Biochemist: How does an antibody grip a patch made mostly of loops, crowded with arginine and lysine, with acidic, polar and aromatic groups in between? That is the problem posed by this site on mouse RNA-binding protein 12B-A (Rbm12b1).

The target sequence is: FYVHLKNLSLNTNKRDLRNLFRDTDLTNDQIKFVYKDERRTRYAFVMFKNQKDYNTALGLHKTVLQYRPVLIDPVSR

The starting antibody Fv is: VH: QVQLVQSGAEVKKPGASVKVSCKGSGYEFVDYYMHWVRQAPGQRLEWIGDINPWSGYTKYNQKFKGRVTLTVDISASTAYMELSSLRSEDTAVYYCARDEYYYDAFDIWGQGTLVTVSS VL: DVVMTQSPLSLPVTPGEPASISCRSSQSLVHSDDNTYLNWYLQKPGQSPQLLIYGVSNRFSGVPDRFSGSGSGTDFTLKISRVEAEDVGVYYCMQGTRYPYTFGQGTKVEIK

Modelled complex:
Amino acid sequence: FYVHLKNLSLNTNKRDLRNLFRDTDLTNDQIKFVYKDERRTRYAFVMFKNQKDYNTALGLHKTVLQYRPVLIDPVSR
Amino acid sequence: QVQLVQSGAEVKKPGASVKVSCKGSGYEFVDYYMHWVRQAPGQRLEWIGDINPWSGYTKYNQKFKGRVTLTVDISASTAYMELSSLRSEDTAVYYCARDEYYYDAFDIWGQGTLVTVSS
Amino acid sequence: DVVMTQSPLSLPVTPGEPASISCRSSQSLVHSDDNTYLNWYLQKPGQSPQLLIYGVSNRFSGVPDRFSGSGSGTDFTLKISRVEAEDVGVYYCMQGTRYPYTFGQGTKVEIK
Repeated sequence: FYVHLKNLSLNTNKRDLRNLFRDTDLTNDQIKFVYKDERRTRYAFVMFKNQKDYNTALGLHKTVLQYRPVLIDPVSR
Repeated sequence: QVQLVQSGAEVKKPGASVKVSCKGSGYEFVDYYMHWVRQAPGQRLEWIGDINPWSGYTKYNQKFKGRVTLTVDISASTAYMELSSLRSEDTAVYYCARDEYYYDAFDIWGQGTLVTVSS
Repeated sequence: DVVMTQSPLSLPVTPGEPASISCRSSQSLVHSDDNTYLNWYLQKPGQSPQLLIYGVSNRFSGVPDRFSGSGSGTDFTLKISRVEAEDVGVYYCMQGTRYPYTFGQGTKVEIK
């Protein structure tokens, strides 16, 4: 169960994402920030271990984190 | 309103240094890469380098390696470009530009700073 | 460095007529992330450059729909469907796929 996070602040860290998804069972190894040529992008992938946590995460779509609404989309793969 | 305001024109002699400032306002300064680009008279735009204002991580065009330093002052929301060992061919308008981050596209540009290097 | 070559370098146009600007790169602009980092700017007389098109074909906010971008790999095109007097200036393509980022020579569009 993967979601694609978009529009992240460039200084968002894994602790910020764990706090965003605090109602789920999320650990750092489930979070992967996307880089272009060693530069941080505004994208990340988050894997959830079960459908309940995945649905909880999708429900947070457009929640503001560090002045930006986080876009949370399902990943089909 | 989002804007980038640069310091005023400079006249320098060969061998000197120049430091151009670029103050950002109306947006979260540390959330956007800042780029520097120059344009010599009648010439194409030339990318100098960029900086992540949060981390301070820099990338430079190798053409300028050893002569250019990019820095930021987060508390002042200001980026700086310092170019040393100036030559007459460094005469150009210097721009700062904010990277919206999608496709490394520069969505906001400063007004430009003319640096003239003459003996 | 990736060399960006624009054609034509000078483009006199009649208002209301279409215009087309070619940009070619010395290497493919497809990044290993599958995105193509090809952008277009307009520099009007006495002004800083302004973003028109990013990622080959995406119009930047506020850019009129008479501007369109297309292309792939090494060959790209900016089109203006009906040129207006306010469209005069120098158009630059830029690649952001490989360091150092590089610009084309510019195409000066002017009213004839």

Structural biologist: Every structure and binding outcome here is a computational estimate, with no measurement behind it. HC and LC mark the antibody's heavy and light chains, other residues are the target's, and numbering runs sequentially along each chain. Each mutant is built on and compared with the incumbent, the best design so far.

Biochemist: What happens with HC Y33S and LC H31W together?

Structural biologist: HC Y33, in CDR-H1, rests against target L10 and R39 and hydrogen-bonds to the R40 backbone. LC H31, in CDR-L1, lies against K36 and D37 and hydrogen-bonds to the latter. The pair is expected to hurt. No reliable pose emerges, so neither edit can be singled out, though serine is probably too short to replace tyrosine's contacts.

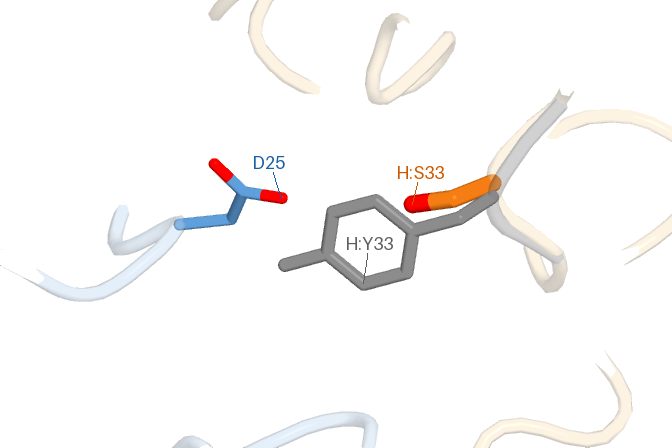
HC Y33S near target D25, with the old binder overlaid on the new pose, the old side chain gray, the new orange and the target blue. Only one of the repeated predictions is pictured each time, with dashes for its possible hydrogen bonds; the text goes by what most predictions agree on, which may be fewer bonds.

Biochemist: And LC H31E alone?

Structural biologist: This replaces the same histidine beside K36 and D37, and is expected to hurt. The binding geometry is uncertain, but a carboxylate might be repelled by D37 despite the nearby lysine.

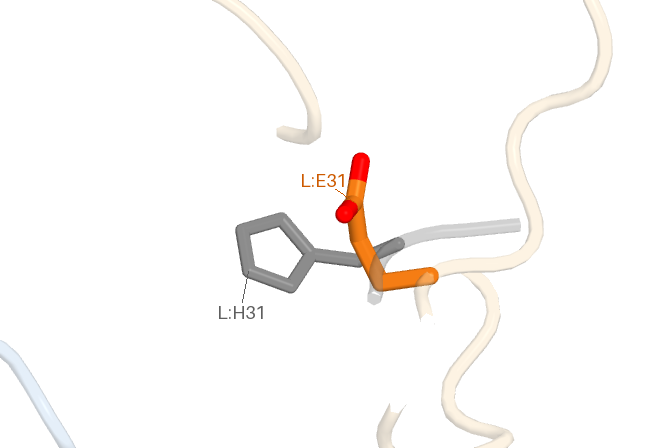
LC H31E, with the old binder overlaid on the new pose and no target residue close enough to draw.

Biochemist: What about HC D50E with HC W54N?

Structural biologist: Both sit in CDR-H2, where the aspartate forms a salt bridge with R39 and the tryptophan leans on N11. Together they are expected to help, and this mutant becomes the incumbent. HC E50 keeps the bridge, while HC N54 both touches and hydrogen-bonds to N11. Elsewhere, HC Y57 meets E38 and LC Y101 loses its hydrogen bond to R39. Pairing two amides plausibly suits N11, but the credit cannot be divided between the edits.

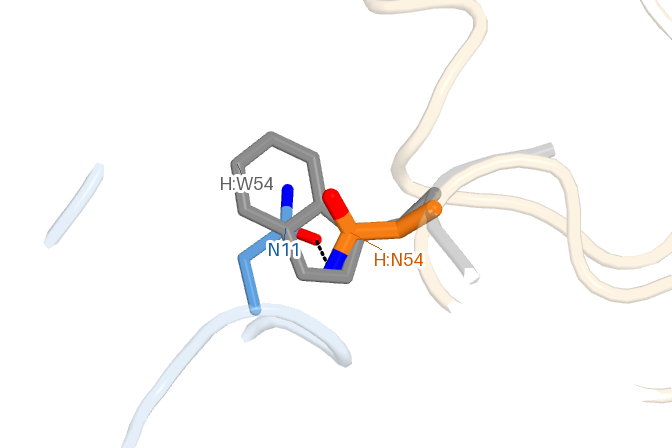
HC W54N beside target N11.

Biochemist: Suppose HC N54W is combined with HC E100S?

Structural biologist: HC N54 has that bond to N11, while HC E100, in CDR-H3, has no consistent target contact. This mutant is expected to hurt badly, and its placement is unresolved. Losing the amide pairing may contribute, as may a change in CDR-H3's shape.

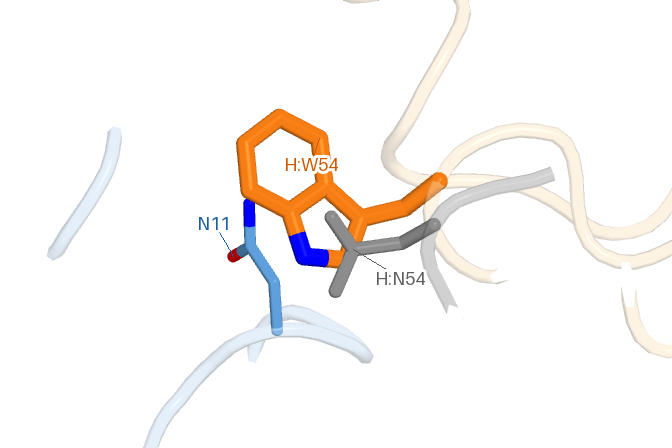
HC N54W with target N11.

Biochemist: How does HC H35Y fare?

Structural biologist: This CDR-H1 histidine only grazes R39. The edit is expected to make little difference, so the incumbent stays. Tyrosine hydrogen-bonds to R39, HC Y57 and the HC Y102 backbone also engage R39, and the HC E100 backbone bonds to R42, while HC Y101 loses its packing there. The added contacts do not explain the flat result.

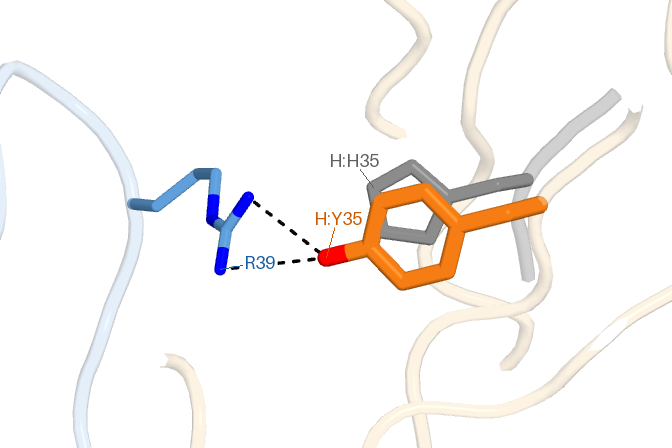
HC H35Y beside target R39.

Biochemist: What does HC V30Q do?

Structural biologist: The valine, in CDR-H1, just brushes N11. Glutamine is expected to hurt, though with some doubt. It too scarcely contacts N11, so it may add flexibility without gaining a bond.

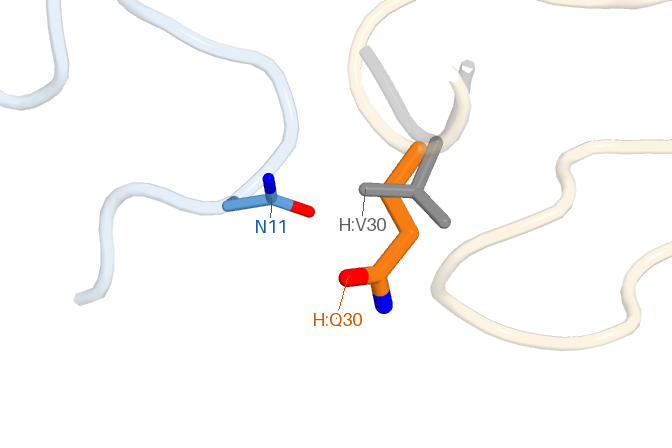
HC V30Q near target N11.

Biochemist: And HC E50K with HC N54W?

Structural biologist: These replace the salt bridge to R39 and the hydrogen bond to N11. The combination is expected to hurt a great deal. There is no dependable pose to inspect, but lysine facing arginine suggests repulsion, possibly compounded by losing the amide.

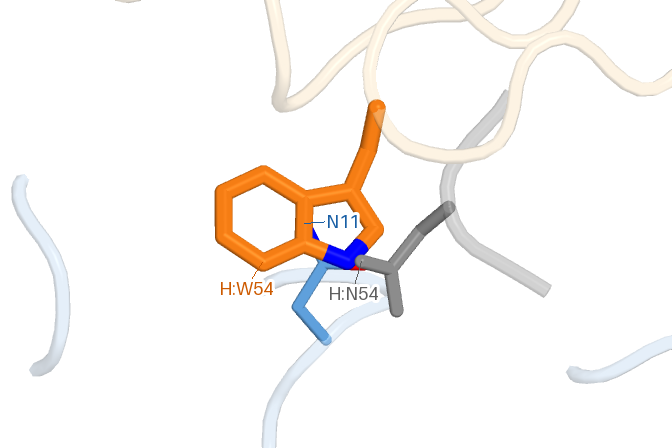
HC N54W and target N11.

Biochemist: What if HC N54W comes with HC D99S?

Structural biologist: Besides N11's partner, this changes a CDR-H3 aspartate that bridges to R39. It is expected to hurt, and the complex cannot be modelled with confidence. Less charge compensation for R39 is a plausible cause. Each of these returns to tryptophan carries another edit, however, so its own cost is unknown.

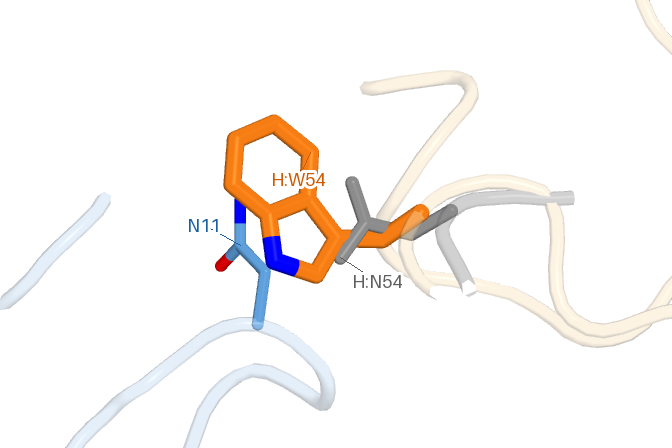
HC N54W shown against target N11.

Biochemist: How about HC V30T?

Structural biologist: Again the starting point is valine's faint contact with N11. Threonine is expected to help, and joins the incumbent. It hydrogen-bonds to N11, and HC K59 gains a salt bridge with E38. Threonine keeps valine's compact, branched shape, which probably positions a hydroxyl where the longer glutamine fails to place its amide.

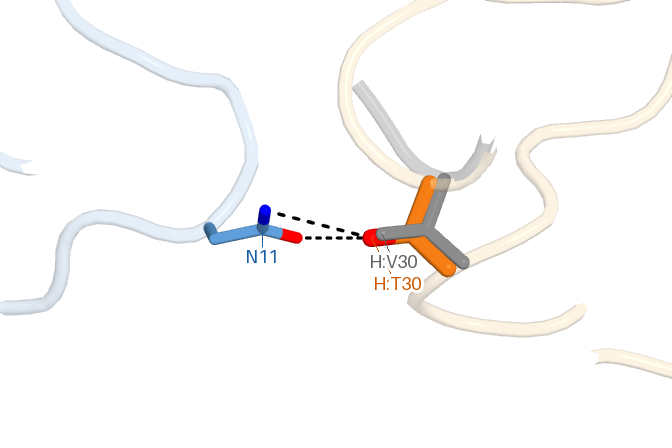
HC V30T beside target N11.

Biochemist: What comes of HC Y33E?

Structural biologist: The tyrosine still covers L10 and R39 and bonds to the R40 backbone. Exchanging it is expected to hurt. Glutamate does bridge to R39, and new contacts join HC E50 to R39, HC Y57 to E38 and HC Y102 to T41, although the HC K59 bridge goes. Apparently another charge cannot replace the ring's packing and the hydroxyl's bond, which also fits the serine mutant.

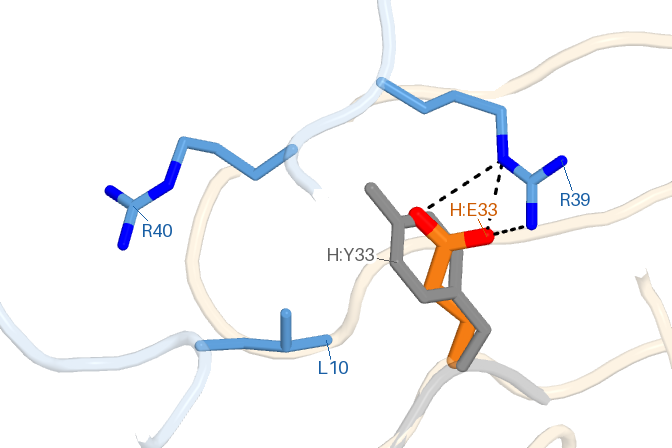
HC Y33E among target L10, R39 and R40.

Biochemist: And HC Y101G?

Structural biologist: This CDR-H3 tyrosine lies against T41, R42 and Y43. Removing its side chain is expected to help greatly, giving a new incumbent. Glycine only skims R39 and R42, and the HC K59 bridge to E38 is lost, so contacts do not account for the gain. Perhaps the ring crowds the interface, or glycine permits a better loop conformation.

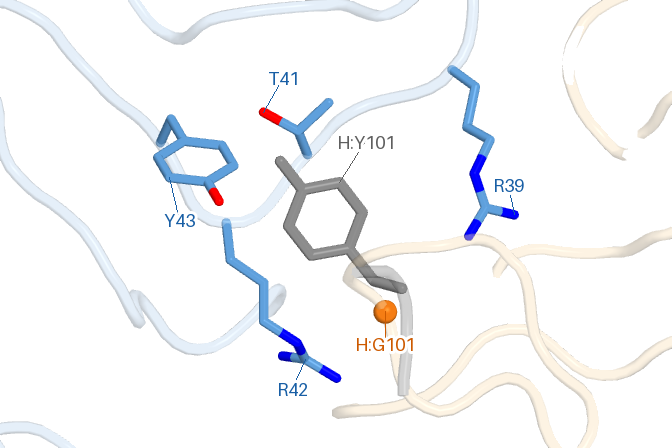
HC Y101G with target R39, T41, R42 and Y43.

Biochemist: What about HC E100W?

Structural biologist: In this incumbent, HC E100 hydrogen-bonds to R42 through its backbone. The edit is expected to leave binding about the same, and is not kept. Tryptophan makes the same bond, presumably because it needs no side-chain atoms.

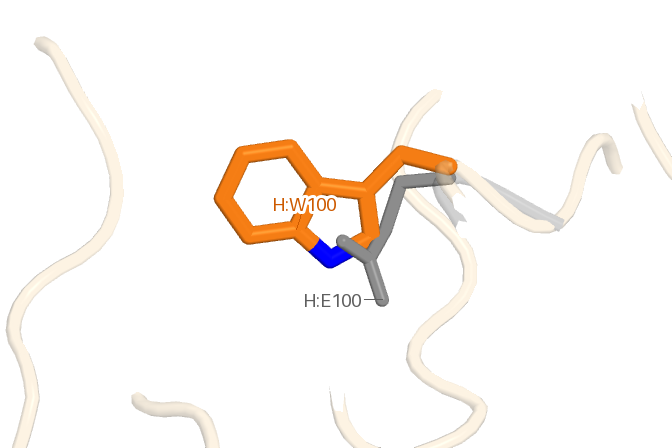
HC E100W, with no target residue near enough to draw.

Biochemist: What is the effect of HC E28F?

Structural biologist: This CDR-H1 glutamate rests on Y67. Phenylalanine is expected to hurt slightly. It also rests there, and the HC K59 bridge returns, but HC N54 loses its bond to N11 and HC Y102 its packing against Y43. Those losses may tip the balance.

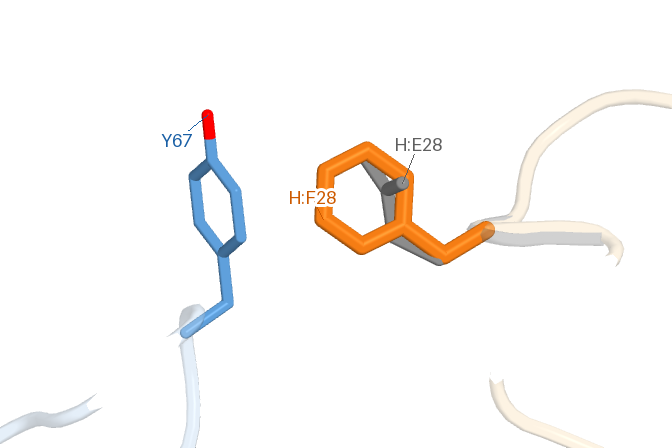
HC E28F beside target Y67.

Biochemist: And HC E28W?

Structural biologist: From the same glutamate contact with Y67, this edit is expected to neither help nor hurt appreciably, so glutamate stays. Tryptophan spreads across N11, Q66 and Y67. Together with phenylalanine, it suggests that aromatic surface here buys little.

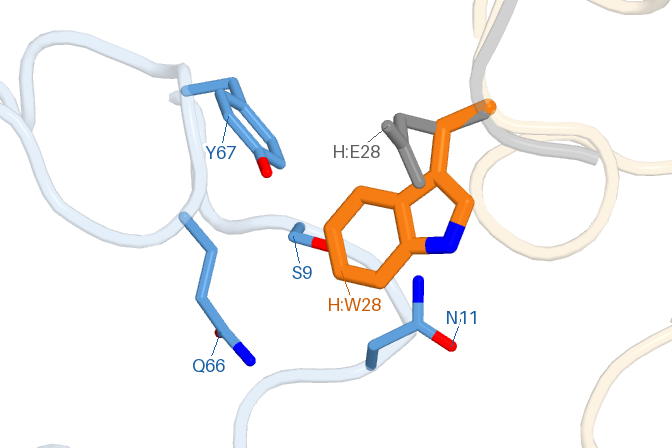
HC E28W with target S9, N11, Q66 and Y67.

Biochemist: Which design ranks highest overall?

Structural biologist: The one carrying HC V30T, HC D50E, HC W54N and HC Y101G. It is predicted to bind far better than the start, with moderate confidence in the modelled interface.

Its sequence is: VH: QVQLVQSGAEVKKPGASVKVSCKGSGYEFTDYYMHWVRQAPGQRLEWIGEINPNSGYTKYNQKFKGRVTLTVDISASTAYMELSSLRSEDTAVYYCARDEGYYDAFDIWGQGTLVTVSS VL: DVVMTQSPLSLPVTPGEPASISCRSSQSLVHSDDNTYLNWYLQKPGQSPQLLIYGVSNRFSGVPDRFSGSGSGTDFTLKISRVEAEDVGVYYCMQGTRYPYTFGQGTKVEIK

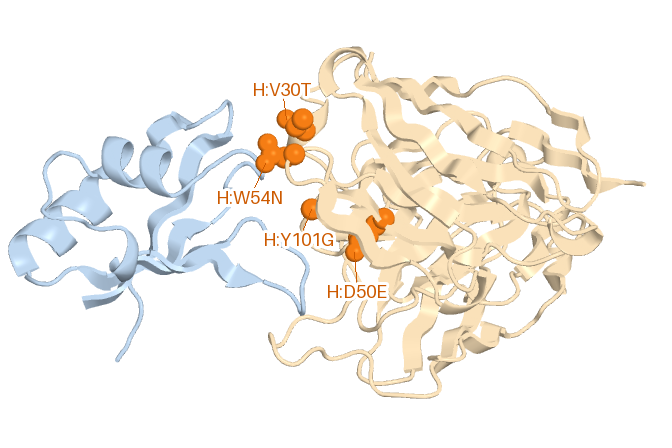
The whole final complex, with the target pale blue, the binder pale orange and side chains that differ from the start as orange spheres.

Biochemist: So what does this target want from a binder?

Structural biologist: The predictions favor carboxylates facing its basic residues: HC D31 for R42 and R68, HC E50 and HC D99 for R39, and HC D104 for K36 and R39. Tyrosines surround them, with HC Y32 bonding to R68, HC Y33 covering L10 and R39, and HC Y102 against R42 and Y43. LC H31, LC Y37, LC G96 and LC Y101 cradle K36.

They also favor compact hydrogen-bonding partners for N11, namely HC T30 and probably HC N54, and glycine over tyrosine at HC 101. Aromatic bulk at HC 28 or HC 100 offers no predicted gain. They argue against losing the ring at HC 33, placing glutamate at LC 31 and, on evidence from paired edits only, giving up the acids around R39 or returning tryptophan to HC 54.